Editing a nanobody against a Bacteroidales NTF2 family protein

The target, a nuclear transport factor 2 family protein from Bacteroidales (possibly one domain of it): MAADYPDKLIIEEVAQSDSAFGLYYLSQEDKRIMMNAMRQVSDTIMKRTHNMERFDPRDNEVMSLIDWQMRMNAEWRSALFSNIPKADFSGWKLHITYRGVTHQGQPFHALRWYFLDKEGWTVIKTMEQPLP

The starting nanobody: QVQLQESGGGLVQAGGSLRLSCAASAANFDFYIMGWYRQAPGKERAAAAAALSGGTTFAADSVKGRFTISRDNAKNTVYLQMNSLKPEDTAVYYCAARDLFRFDERYWGQGTQVTVSS

Folding the sequences together gives this model.
Amino acid sequence: MAADYPDKLIIEEVAQSDSAFGLYYLSQEDKRIMMNAMRQVSDTIMKRTHNMERFDPRDNEVMSLIDWQMRMNAEWRSALFSNIPKADFSGWKLHITYRGVTHQGQPFHALRWYFLDKEGWTVIKTMEQPLP
Amino acid sequence: QVQLQESGGGLVQAGGSLRLSCAASAANFDFYIMGWYRQAPGKERAAAAAALSGGTTFAADSVKGRFTISRDNAKNTVYLQMNSLKPEDTAVYYCAARDLFRFDERYWGQGTQVTVSS
């Protein structure tokens, strides 16, 4: 499970920010970024498990990716697959990719989204997506 | 750990301009949101402008069109260009930095006084 303040943090990329129009409105580019990360994780899970034919519940890396992907899907599937209408300008969003280590010592790779207020100062929400 | 040093404040007549500078001591300056706050006498400290780590900038409605923030990541410096100054812009201006991962508190400079006379 990714943490808000991981140990041994290595930030890889900071993407340029964009306008936000309600918390769950996603532009086509937002959807592309989120879906690409989800596809990479799904591909990794399928490779590691031979299309789920060699499932090992003791494989903590795979189990963590599956659990994380399911939680991300549960929160965001409507935004990704439905036409949530564009609301009024609510602030700003940006995303970064980074690597870290859980307090149990397990390495992870993640895409983190920040949703900021209209002045760009207060973080209203963060969301973590796994990366392989 | 970030240390911030403002400069460029002073006394200016209404309609005039000033440029504030803020030098930052930060290893990963690119990963900070940099901003300018101001505190007028008897008022709470309020946001004036921000420069996000990705290069996008914002200004508060009260100063939009008049104040422009910019940043030079090679010099670890952020600037606030203040044009068409009004007496209500009189305040202590503070440089601020926020790490994208450690947002418990912002790092602050000591402030620089801007006084706009009528």

The site spanned target strands bearing I11, V14, W92, L94, Y98, Y114 and L116, plus loops including P6 to L9, A15 to S17 and K118 to V123. Numbering runs sequentially along each chain, not by an antibody scheme. All structures and binding effects here were computed, not measured. Edited positions always belong to the nanobody, and the starting sequence served as the initial working design.

The first candidate combined L to V at position 100 with F to W at position 101, both in CDR3. The starting design had no reliable pose, so neither old residue had known contacts. With these swapped in, the nanobody ended up a weaker predicted binder. It still had no reliable pose, leaving no contacts to explain the drop.

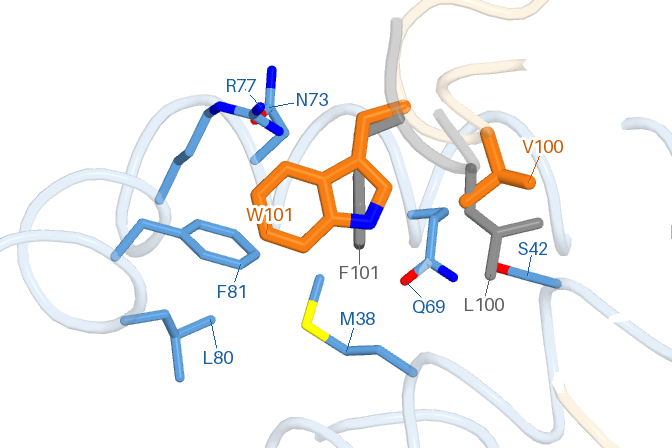
L100V and F101W near target M38, R77 and F81, with the old binder laid onto the new pose, old side chains gray, new ones orange and target residues blue. Dashes in these pictures mark polar contacts in a single prediction; the discussion ignores those that don't recur across predictions.

Again from the start came F to I at position 58 in CDR2 and F to L at position 101, neither with known contacts. Relative to the working design, the pair made a better predicted binder, and both edits were kept. A pose emerged, with I58 against target W92 and L101 against target L9 and I11. Smaller aliphatic side chains may fit these greasy patches better than rings, though neither edit was isolated.

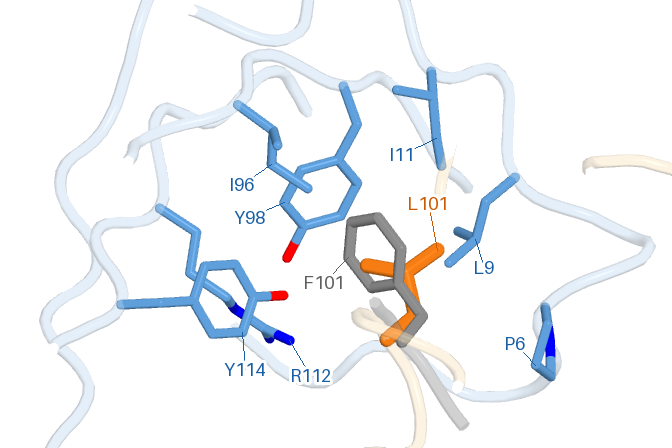
F101L with target L9, I11 and Y98.

Next was L to Y at position 52 in CDR2, where leucine nestled among target S17, W92, L116 and G120. This variant was predicted to bind far less strongly. The pose became uncertain, suggesting that a long, polar-tipped ring suited this mostly nonpolar spot poorly.

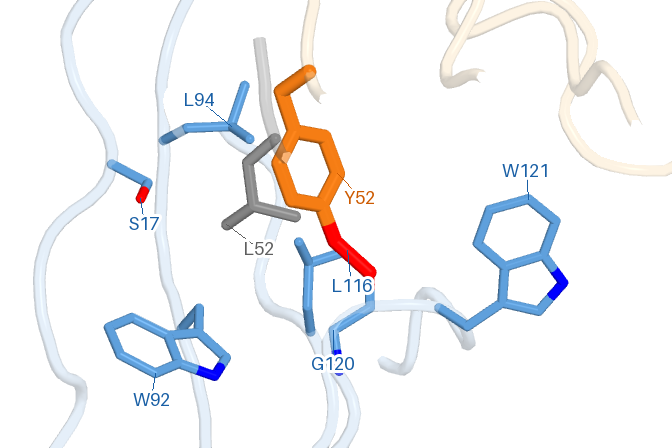
L52Y with target S17, W92, L116 and G120.

Another candidate paired I to Y at position 58 with F to H at position 103 in CDR3. I58 had touched target W92, and F103 target V123. The computed binding call was weakened relative to the working design. Y58 lay against target E119 instead, while H103 stayed on V123. Nanobody A47, L52 and L100 lost touch with target E119, S17 and L94 respectively, so the cost may have been looser packing overall.

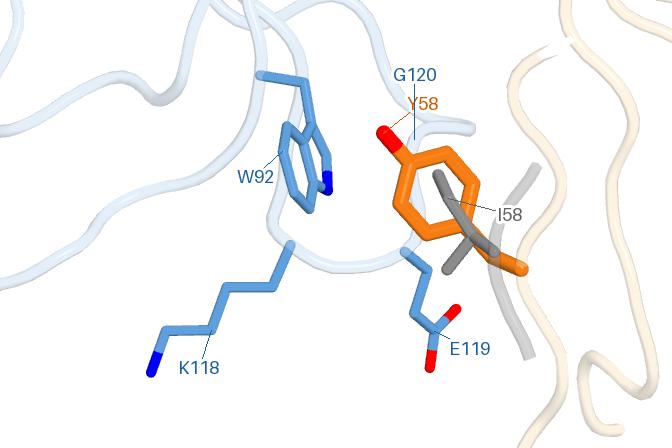
I58Y with target W92, K118 and E119.

Then came L to G at position 52 with T to S at position 56, also in CDR2. L52 had its usual neighbors, while T56 rested on target W92 and hydrogen bonded to the target's S17 backbone. The predicted outcome, against the working design, was a large loss. No dependable pose remained. Both edits removed nonpolar bulk beside W92, a plausible cause.

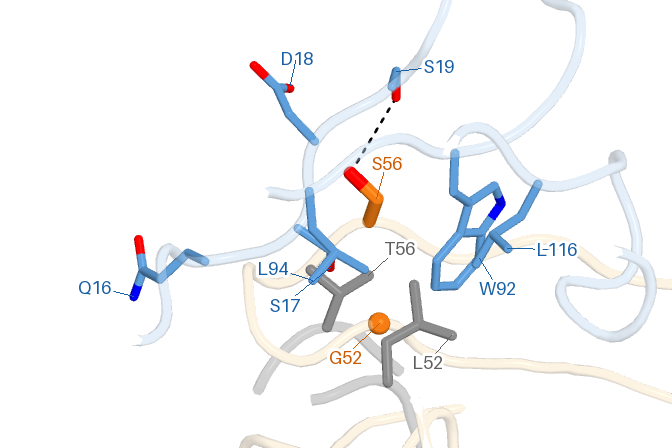
L52G and T56S with target S17, W92 and L116.

I to W at position 33 in CDR1 was tried with T to L at position 56. I33 had leaned on target L116, and T56 on target W92 and S17. In summary, this was a predicted setback. The model could not place the nanobody with confidence. Tryptophan may have crowded the interface, and leucine lacks threonine's hydroxyl, but the two effects could not be separated.

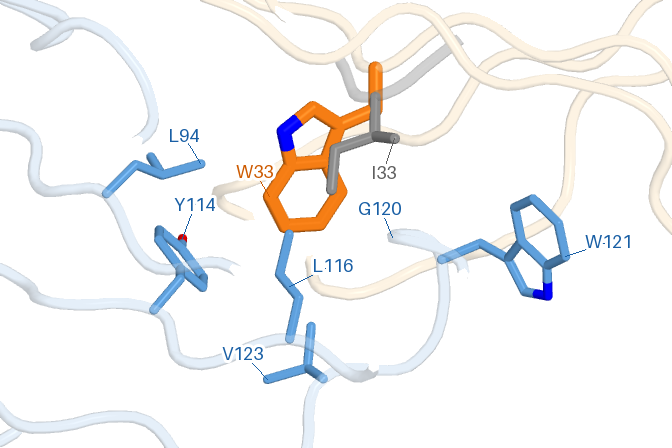
I33W with target Y114, L116 and W121.

The next edits were N to P at position 28 in CDR1 and L to D at position 100. N28 had no consistent partner, while L100 sat against target L94 and Y114, its backbone hydrogen bonding to Y114. With these swapped in, predicted binding ended up about like that of the working design, which stayed in place. The pose differed, however, with P28 on target F81 and D100 touching and hydrogen bonding to target S42. The tie therefore did not show that the original nonpolar patch tolerated a charge.

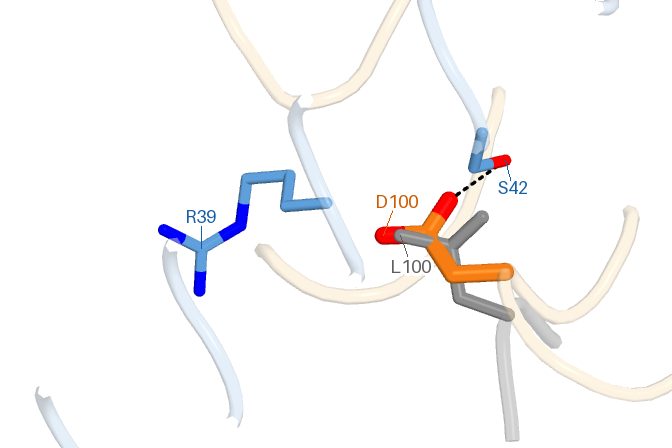
L100D with target R39 and S42, the old binder laid onto the new pose.

L to A at position 52 was tested alone, at the spot bordered by target S17, W92, L116 and G120. Relative to the working design, it made a far poorer predicted binder. The nanobody had no settled placement, probably because a methyl group could not fill the space leucine had occupied.

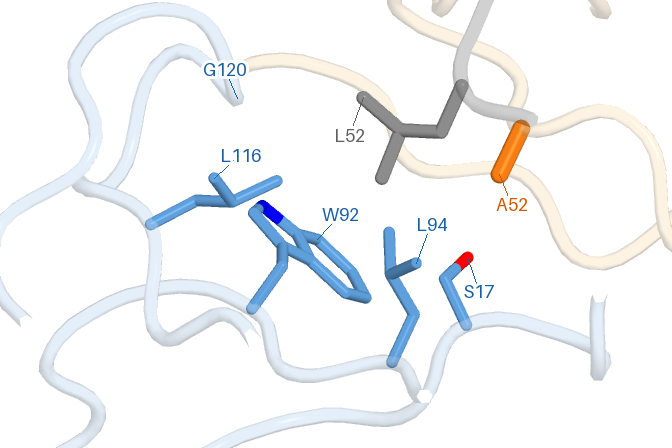
L52A with target S17, W92 and L116.

Within CDR3, L to I at position 100 accompanied R to G at position 102. L100 had contacted target L94 and Y114, and R102 target P6. The variant was expected to bind much less strongly. No trustworthy pose was found. Isoleucine branches closer to the backbone, and glycine removes a side chain while adding flexibility, so either could have unsettled the loop.

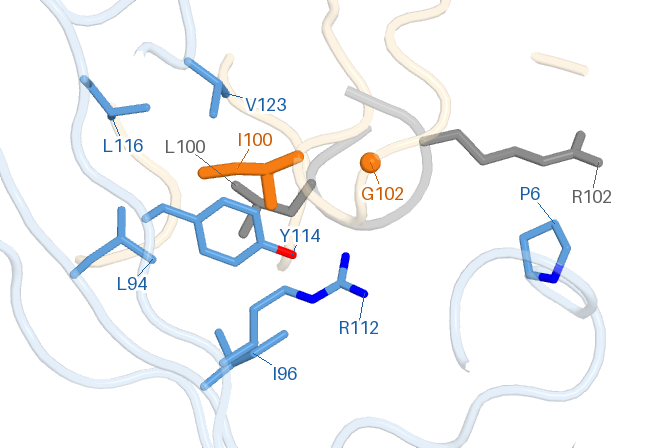
L100I and R102G with target P6, L94 and Y114.

I to Y at position 58 returned, now with R to V at position 106 in CDR3. The old residues had rested on target W92 and W121 respectively. The computed call was weakened binding compared with the working design. The pose was unresolved. Valine may have been too short to reach W121, although tyrosine at 58 could equally have been responsible.

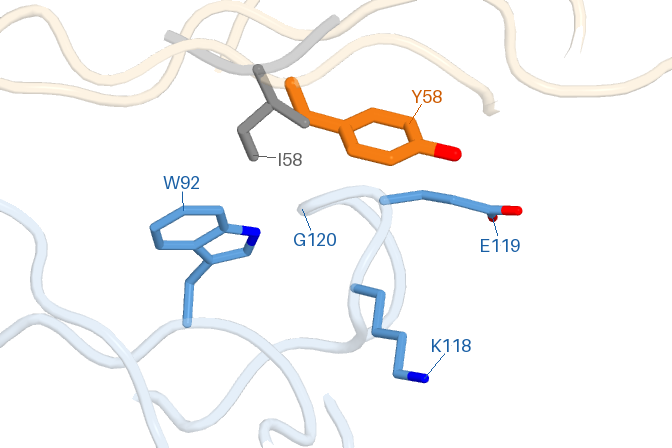
I58Y with target W92, E119 and G120.

D to E at position 30 lengthened a CDR1 side chain that had no lasting target contact. The predicted outcome against the working design was a gain, and the edit was carried forward. E30 had no lasting contact either, so the contacts did not explain the result.

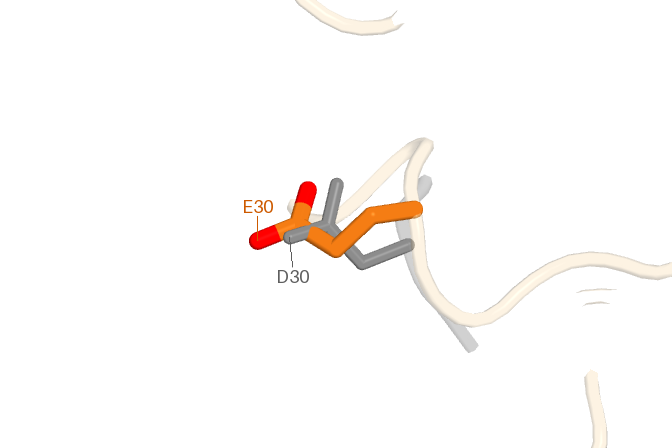
D30E, with no target residue close enough to be drawn.

R to M at position 98 came with F to P at position 103, both in CDR3. R98 had lain on target W121, and F103 now touched target Y114 and V123. In summary, the pair was a predicted improvement and joined the working design. M98 covered both W121 and V123, P103 only grazed V123, and nanobody R106 gained a hydrogen bond to the W121 backbone. Uncharged methionine may suit that nonpolar surface, and proline may have stiffened the loop, but neither could be credited alone.

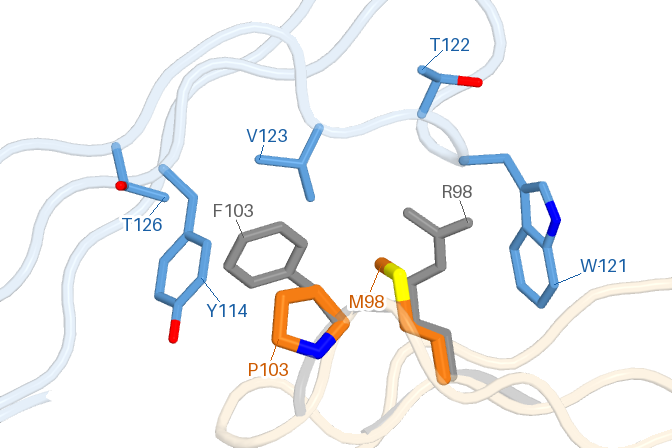
R98M and F103P with target Y114, W121 and V123.

L to Y at position 52 was retried on this background, where leucine still met target S17, W92, L116 and G120. With tyrosine swapped in, the nanobody ended up a much weaker predicted binder. Y52 kept all those neighbors and even hydrogen bonded to the G120 backbone, but nanobody I33 lost target L116. The larger ring perhaps wedged the surfaces apart, costing more than the bond returned.

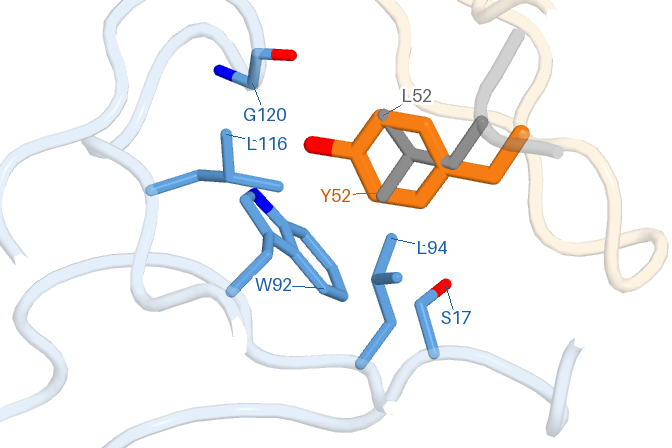
L52Y with target S17, W92, L116 and G120.

I to F at position 58 was combined with L to I at position 100. I58 had touched target W92 and E119, and L100 target L94 and Y114. Relative to the working design, this made a much poorer predicted binder. F58 left W92 to lie on target K118 and E119, and I100 traded L94 for target I96 while keeping its Y114 contacts. Nanobody T56 gained target S17, but I33 lost L116. Displaced hydrophobic packing was a likely reason.

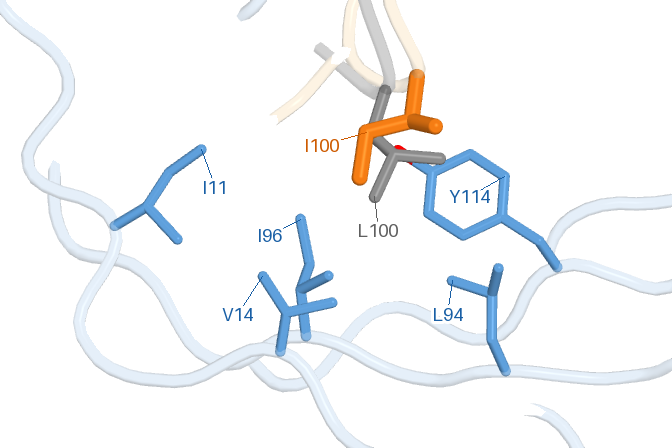
L100I with target L94, I96 and Y114.

T to F at position 56 was also paired with L to I at position 100. T56 had rested on target W92, and L100 on target L94 and Y114. The variant was predicted to bind less strongly. F56 reached S17 as well as W92, I100 kept leucine's contacts, and nanobody S53 gained hydrogen bonds to target A15 and S17. However, L52 lost target L116, so a shift in CDR2 may have outweighed those additions.

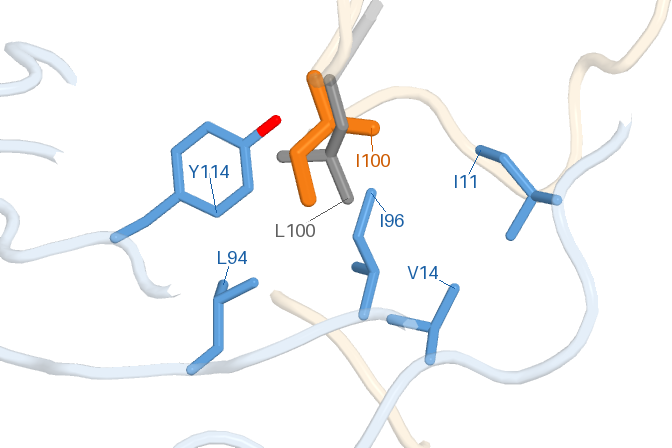
L100I with target L94, I96 and Y114.

The best design overall carried D30E, F58I, R98M, F101L and F103P. It was predicted to bind far better than the start, with a moderately confident interface.

Its sequence: QVQLQESGGGLVQAGGSLRLSCAASAANFEFYIMGWYRQAPGKERAAAAAALSGGTTIAADSVKGRFTISRDNAKNTVYLQMNSLKPEDTAVYYCAAMDLLRPDERYWGQGTQVTVSS

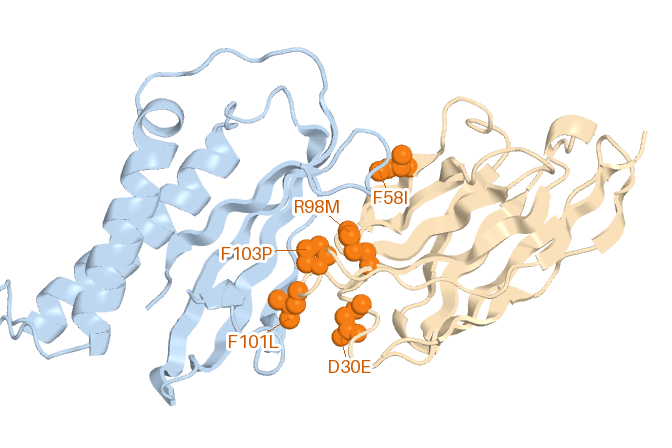
The final complex, target pale blue and nanobody pale orange, with side chains that differ from the start as orange spheres.

For this target, the predictions favor medium-sized aliphatic side chains on its hydrophobic surface. The clearest case was nanobody L52 against target W92 and L116, where both larger and smaller replacements fared far worse. With less certainty, since these positions were only edited in pairs, they favor I58 and T56 on target W92, I33 on L116, L100 on L94 and Y114, L101 on L9, I11 and Y98, and M98 on W121 and V123.

In the final model, target W121 also met nanobody Y37 and R106, both hydrogen bonding to it, along with I33 and A96. Nanobody F31 covered target I11 and V14, and R102 formed a salt bridge with target D7. E30 and P103 belonged to the favored design despite little or no contact. The predictions argue against resizing position 52 and, more tentatively, against rings at 58, bulk at 33 or 56, isoleucine at 100, and shortening R102 or R106. They also discourage adding hydrogen bonds at the expense of packing on target L116.